Scientist: The target is a bacterial HEPN domain-containing protein.

Target sequence: MKSHIEYWKKSAQKNWKTSLDLFKTKHYDACLFFCHLTIEKLLKGLVVQETKTPAPHTHDLIKLAHLARIDLSSEQAEQFNEISTFNIVGRYQDEKNAFHKKITKPYCEKWLKTSEKLYLWLKKEYQNQ

Starting minibinder: QEEIEIDSPEDLMLDMLERGAEMYVELKKKKGLSNKEIAKKFIEEISKKFSEENIKLFISLLKENKDYKKIFESFFGKKFLEFLLENQ

Folding the sequences together gives this model.
């Protein structure tokens, strides 16, 4: 199980670096997609650490937080809900349209900064378990 | 590292987007690569990590599913996607 935890943590760190590079190259929708991947993978590593079992095949950030026994503030829950909209594969067409309409450089920069705070917070959560 | 387990066409597409974006940023650091060269290197890299069957499914999904095609165009541009599919 320790190798699974390290896999998720390292994969999330790599995705975070990729999100920063995608922002620099002005690929804002891909940048935000990688913000979601980063948070999801950190949560999956925390689930493995908490349960001693492999992470489930879900992309639901709230569900993963509950499985990892992580308390979300109402602000953090709202942030997870918004970040969940960045994973547009498998979404219904109206959800994809809403996502594409809101993608601007300022919007992406705001959510990249928010994702960075969540990334750093979730990294610290590995020590609290 | 372990080969990525693929449970669905959605998971395959998500894995390909992740790998494609990682490779795209690395290749952009290499000055002067054309969209055709990037597409060729993408196929070479996914061939190392995905089975031939999964690669064929991925290409089929991009040709047949307008939503997946649009997502790849949004991430990487039409020229990249054209070169990617042209070689298949």
């Amino acid at each position: 199980m320790k190798s699974h935890i390290e896999y998720w943590k390292k994969s999330a760190q790599k995705n975070w670096k990729t999100s920063l590079d995608l922002f620099k190259t002005k690929h804002y929708d891909a940048c935000l997609f990688f913000c979601h991947l980063t948070i999801e993978k950190l949560l999956k590593g925390l689930v493995v650490q908490e349960t001693k079992t492999p992470a489930p095949h879900t992309h639901d950030l709230i569900k993963l937080a509950h499985l990892a026994r992580i308390d979300l503030s109402s602000e953090q829950a709202e942030q997870f809900n918004e970040i969940s909209t960045f994973n547009i594969v498998g979404r219904y067409q109206d959800e994809k349209n809403a996502f594409h309409k809101k993608i601007t450089k300022p919007y992406c920069e705001k959510w990249l900064k928010t994702s960075e705070k969540l990334y750093l917070w979730l990294k610290k959560e590995y020590q609290n378990q | 590292q372990e080969e990525i387990e693929i449970d669905s066409p959605e998971d395959l597409m998500l894995d390909m987007l992740e790998r494609g974006a990682e490779m795209y940023v690395e290749l952009k650091k290499k000055k002067g690569l054309s969209n055709k060269e990037i597409a060729k290197k993408f196929i070479e890299e996914i061939s190392k990590k995905f089975s031939e069957e999964n690669i064929k499914l991925f290409i089929s999904l991009l040709k047949e599913n307008k939503d997946y095609k649009k997502i790849f165009e949004s991430f990487f541009g039409k020229k990249f996607l054209e070169f990617l599919l042209e070689n298949q």

All structures and binding effects here are computed, not measured.

What happens with the binder mutations E18->L, E22->K and I71->W?

Colleague: Predicted affinity falls sharply, and the variant cannot be placed reliably. Binder E18 originally hydrogen-bonds to target N15 and forms a salt bridge with target K41, while binder E22 pairs with target K14. Losing both acids beside these lysines is a plausible cause, though tryptophan might also crowd target I88 and V89. The starting design remains the current lead.

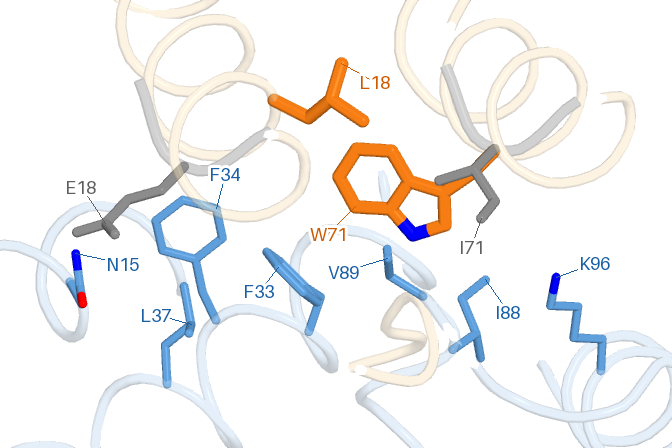
E18->L and I71->W are laid onto the earlier pose near target N15, F34 and V89, with old side chains gray, new ones orange and target residues blue. Throughout, dashed lines are the polar contacts of just the one model drawn; some don't hold up in repeat predictions, and the text doesn't count them.

Scientist: What about L14->E, A21->G and D67->S?

Colleague: Computed binding goes up, making this the current lead. Binder E14 keeps leucine's contact with target F33 and adds a hydrogen bond to target H59, which may outweigh its nearness to the target's acidic E40. Binder positions 21 and 67 only graze the target before and after. No single mutation can take the credit.

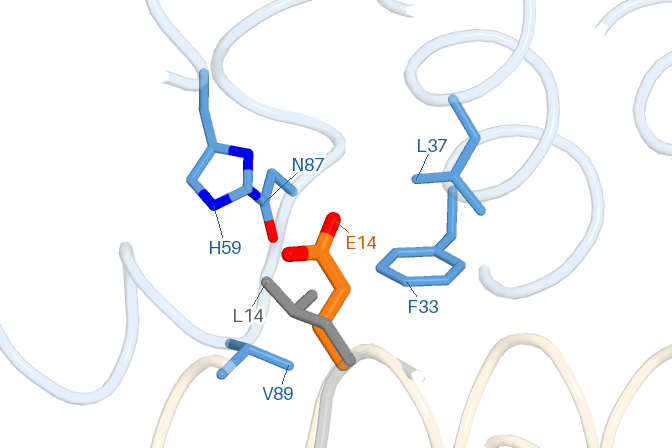
L14->E is shown with target F33, H59 and V89.

Scientist: How do D7->Q, E14->H and Y24->H fare?

Colleague: Predicted affinity holds about level, so the current lead stays. Binder Q7 reaches target H57, and binder H14 rests against target F33, L37 and H59 while hydrogen-bonding to N87. Binder position 24 loses most of its contact with target H27, perhaps offsetting those gains.

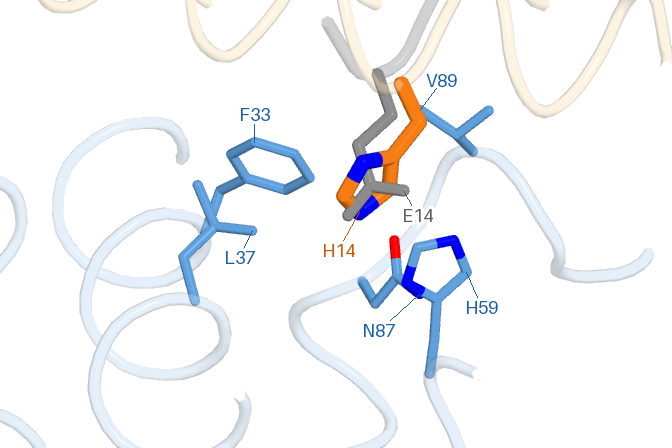
E14->H appears beside target F33, L37, H59 and N87.

Scientist: And E2->W with N65->R, both in loops?

Colleague: Computed binding is essentially unchanged, and neither is kept. Neither original residue has a lasting target contact. Binder W2 now lies against target H4 and Y7, with no apparent benefit, while binder R65 still finds no partner.

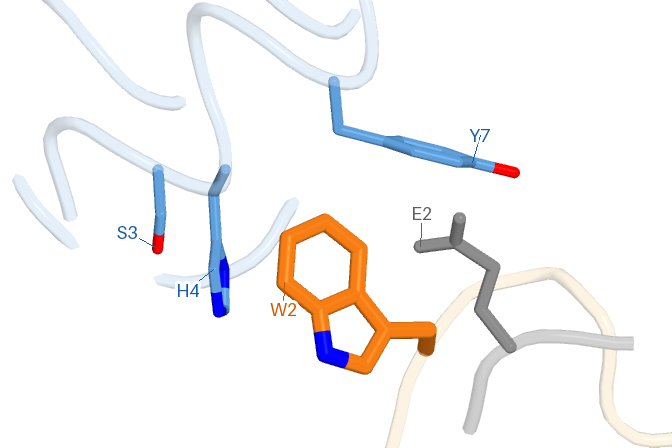
E2->W is shown near target H4 and Y7, with the old binder laid onto the new pose.

Scientist: What comes of E10->L, L17->F and E18->K, all in helix 1?

Colleague: Predicted affinity falls a long way, with no dependable bound arrangement. Lysine at binder position 18 replaces the acid that pairs with target K41, so repulsion is a reasonable suspect. Enlarging binder L17 against target F33 could contribute too. Binder E10 only skims target V89 and G90 in the current lead.

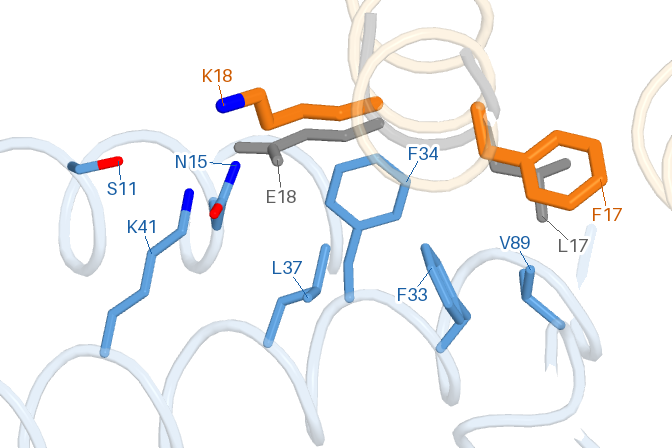
E18->K and L17->F are drawn with target N15, F33 and K41.

Scientist: What do G21->L and F75->I do?

Colleague: They bring computed binding down. Binder L21 gains contact with target A30, F33 and F34, but in helix 4, I75 gives up phenylalanine's contacts with target D29, A30 and F33. The hydrogen bond from binder S74 to target D29 also disappears. The new packing apparently fails to compensate.

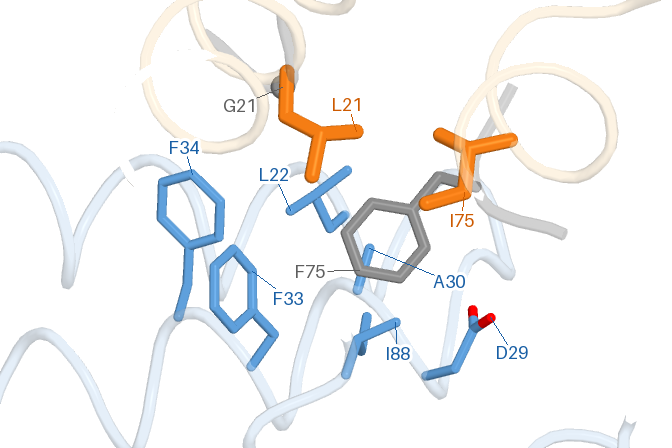
F75->I and G21->L appear with target D29, A30, F33 and F34.

Scientist: How about E2->R, Y24->K and Y68->I?

Colleague: There is a large fall in predicted affinity, and the binder shifts position. Binder K24 scarcely reaches target H27, where tyrosine rests, and binder I68 loses a light contact with target V89. Binder position 2 stays unengaged. The aromatic rings may help seat the binder, though their effects aren't separated.

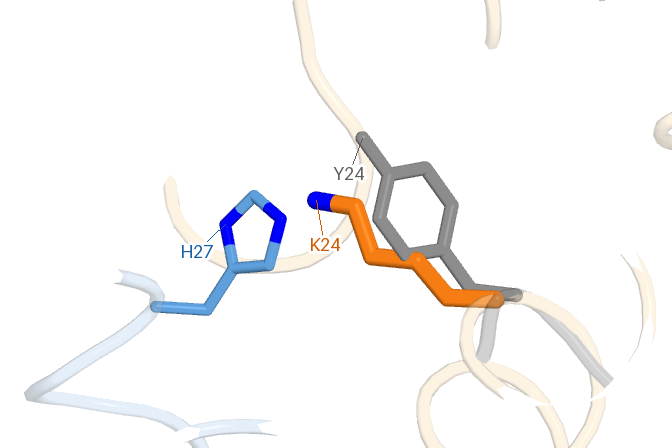
Y24->K is shown beside target H27.

Scientist: And E2->D with L17->R?

Colleague: Computed binding goes down steeply. Binder R17 still meets target F33, but the binder moves and its E18 loses the hydrogen bond to target N15. Since binder D2 has no lasting contact, the likelier trouble is a charge replacing leucine against a hydrophobic surface.

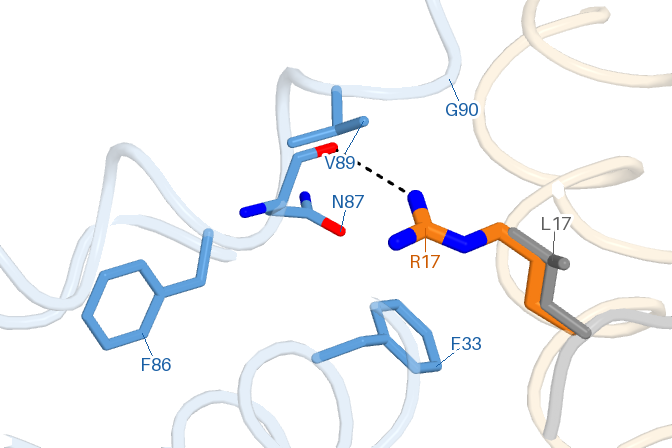
L17->R is drawn near target F33, N87 and V89.

Scientist: What follows from V25->R, K70->E and F75->I?

Colleague: Predicted affinity falls heavily. Binder R25 trades valine's contact with target L22 for K17 and T18, while binder E70 brushes the target's acidic D29, and binder I75 loses the ring's packing. The binder also shifts, breaking its K29 salt bridge to target D21. Any of the three could be responsible.

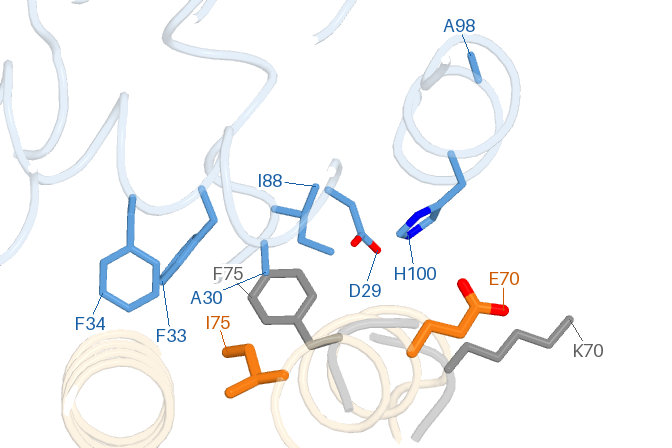
F75->I and K70->E appear with target D29, F33 and H100.

Scientist: What about E14->S and Y68->Q?

Colleague: Computed binding hardly moves, and the current lead stands. Binder S14 loses the hydrogen bond to target H59, while binder Q68 grazes target V89 as tyrosine does. New hydrogen bonds from binder S67 to target Q93 and K96 may compensate. Glutamate at binder position 14 thus seems dispensable.

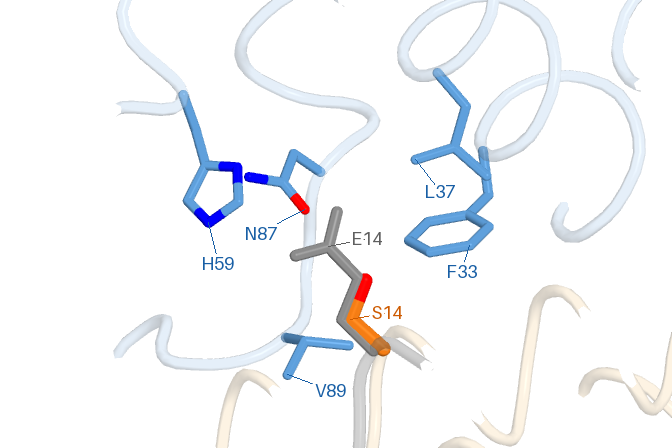
E14->S is shown with target F33, H59 and V89.

Scientist: How does the variant with E18->M and S74->H compare?

Colleague: Its predicted affinity falls. Binder M18 preserves packing against target F34 and L37 but loses the polar links to N15 and K41. Binder H74 meets target H100, giving up serine's hydrogen bond to target D29. Packing seems a poor substitute for at least one of those interactions.

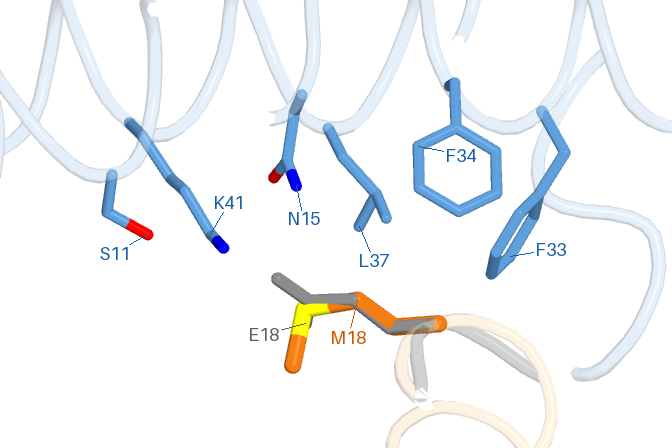
E18->M is drawn among target N15, F34, L37 and K41.

Scientist: And D7->E with K29->I?

Colleague: Predicted affinity rises, and both join the current lead. Binder position 29 exchanges a salt bridge with target D21 for packing against target T25, which may suit a branched nonpolar side chain. Binder E7 just reaches target H57. Hydrogen bonds also appear from binder D11 to target H59 and binder E14 to target N87, so the gain may be distributed.

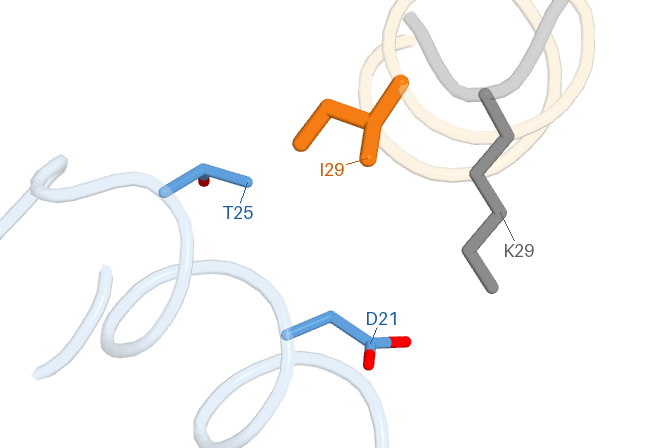
K29->I appears beside target D21 and T25.

Scientist: What happens with E3->I, E18->D and F75->A?

Colleague: Computed binding goes far down. Binder D18 keeps the links to target N15 and K41, but this shorter acid loses contact with target F34. Binder A75 makes only glancing contacts where the ring covers target D29, A30 and F33. Binder position 3 stays unengaged, so lost packing is the likely explanation.

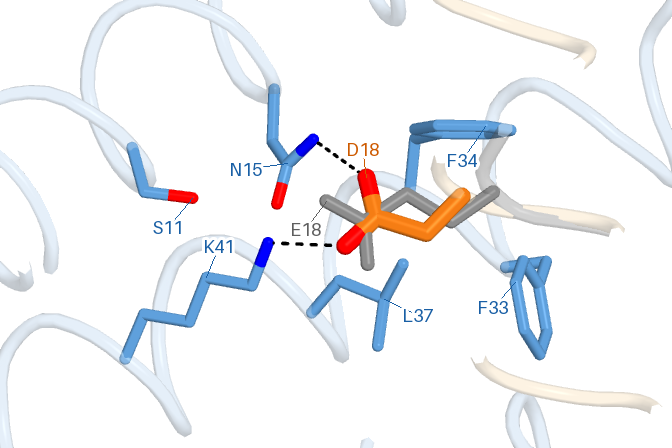
E18->D is shown with target N15, F34 and K41.

Scientist: How about L17->M, G21->L and F75->I?

Colleague: Predicted affinity falls sharply. Binder M17 and L21 both press against target F33, while binder I75 leaves that residue and meets target A30 and R91. The binder shifts, and its E18 loses contacts with target N15 and F34. Added bulk may displace helix 1.

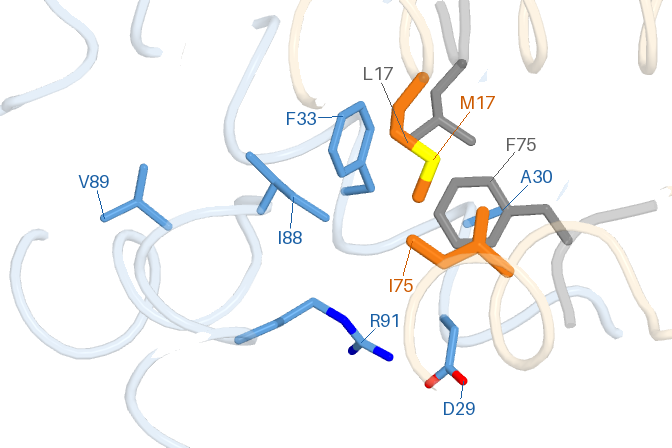
F75->I and L17->M are drawn with target A30, F33, I88 and R91.

Scientist: And E18->D with F75->S?

Colleague: Computed binding goes down a great deal. Binder D18 again retains its polar partners but misses target F34, and binder S75 no longer reaches target F33. Binder E14 and E22 also lose their packing against these rings. Keeping the charge is evidently not enough when so much hydrophobic contact goes.

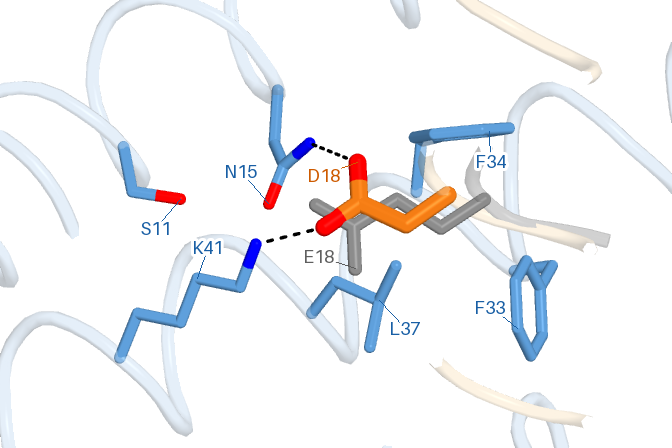
E18->D appears among target N15, F33, F34 and K41.

Scientist: What do S74->G and F75->I give?

Colleague: Predicted affinity rises, and this variant becomes the current lead. The local contacts don't explain it: binder G74 loses the hydrogen bond to target D29, and binder I75 only brushes target H27 and A30. Elsewhere, binder E22 gains a hydrogen bond to target T18 while losing its salt bridge to K14, and binder Y24 meets target L22. Smaller residues may let the helices settle differently. The earlier F75->I variants all lose ground, so the accompanying mutations seem to matter.

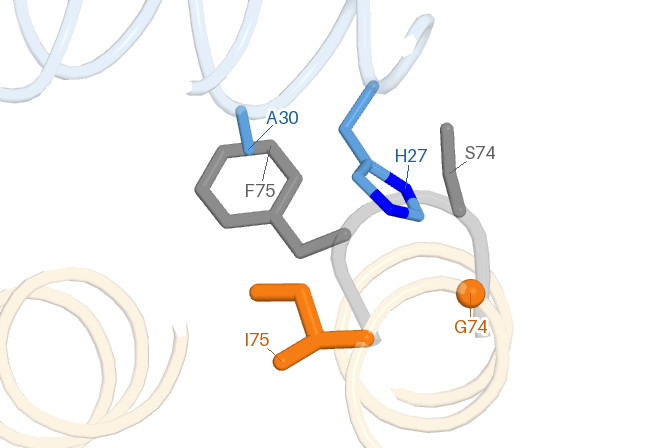
F75->I and S74->G are shown near target H27 and A30, with the old binder laid onto the new pose.

Scientist: What about E18->L, Y24->Q and Y68->Q?

Colleague: Computed binding goes down drastically, and no trustworthy placement emerges. Leucine cannot reproduce binder E18's links to target N15 and K41. In the current lead, binder Y24 lies against target L22, T25 and H27, and binder Y68 against target I88, V89 and K96, each adding a hydrogen bond. Several anchors are probably weakened together.

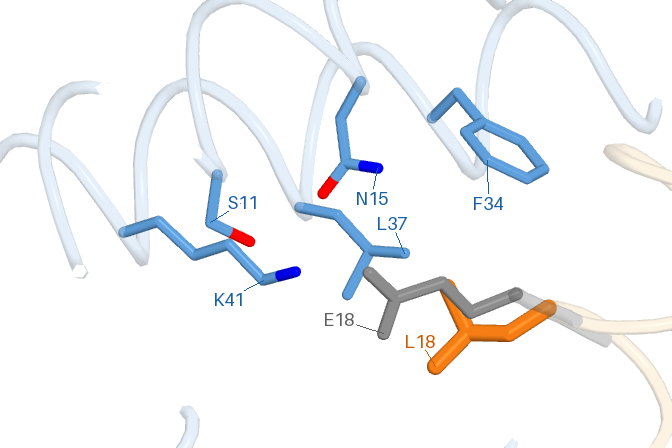
E18->L is drawn with target N15, F34, L37 and K41.

Scientist: And E5->Q with I29->H?

Colleague: Predicted affinity stays about the same, and neither is carried forward. Binder H29 touches target D21 and T25 just as isoleucine does, and binder position 5 remains off the interface.

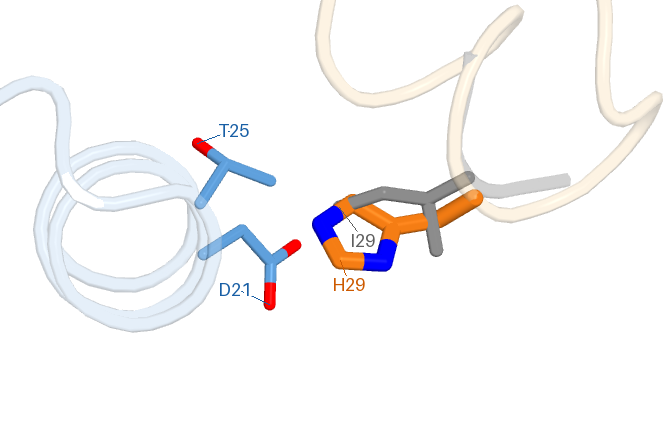
I29->H appears beside target D21 and T25.

Scientist: Which design is best overall?

Colleague: The current lead, carrying D7->E, L14->E, A21->G, K29->I, D67->S, S74->G and F75->I. Its predicted affinity is far above the start's, and its interface is modelled with confidence.

Final sequence: QEEIEIESPEDLMEDMLERGGEMYVELKIKKGLSNKEIAKKFIEEISKKFSEENIKLFISLLKENKSYKKIFEGIFGKKFLEFLLENQ

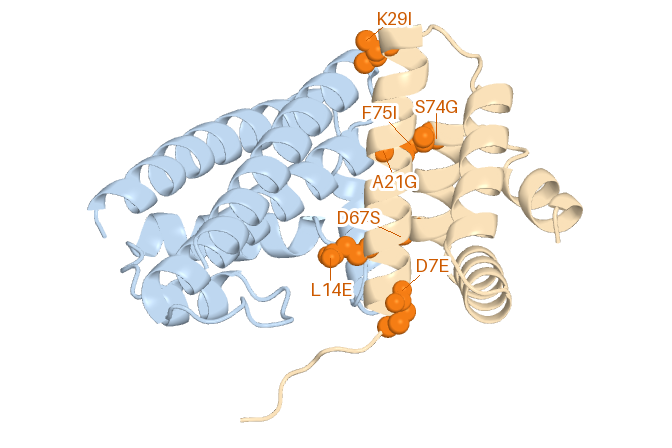
The whole final complex shows the target in pale blue, the binder in pale orange and side chains differing from the start as orange spheres.

Scientist: So what does this target want from a binder?

Colleague: The predictions favor a helix 1 that covers target F33, F34 and L37 while satisfying the polar residues around them. The clearest case is glutamate at binder position 18, which combines packing with links to target N15 and K41. Every variant replacing it does worse, although each carries other mutations too. Alongside it, the favored design has leucine at 17 against target F33, glutamate at 22 bonding to target N15 and T18, tyrosine at 24 against target H27, and valine at 25 against target L22. Binder position 21 stays small, while 14 accepts glutamate, histidine or serine, and 29 accepts isoleucine or histidine.

On helix 4, binder Y68 and I71 supply aromatic and aliphatic packing around target I88, and binder K70 pairs with target D29. Isoleucine at binder position 75 comes out ahead only alongside glycine at 74.

On the binder, the predictions argue against shortening, neutralizing or reversing the acid at 18, putting a charge at 17, placing leucine at 21, replacing both interface tyrosines, or shrinking 75 to alanine or serine. Each warning rests on combined mutations, so the individual contributions remain inferences.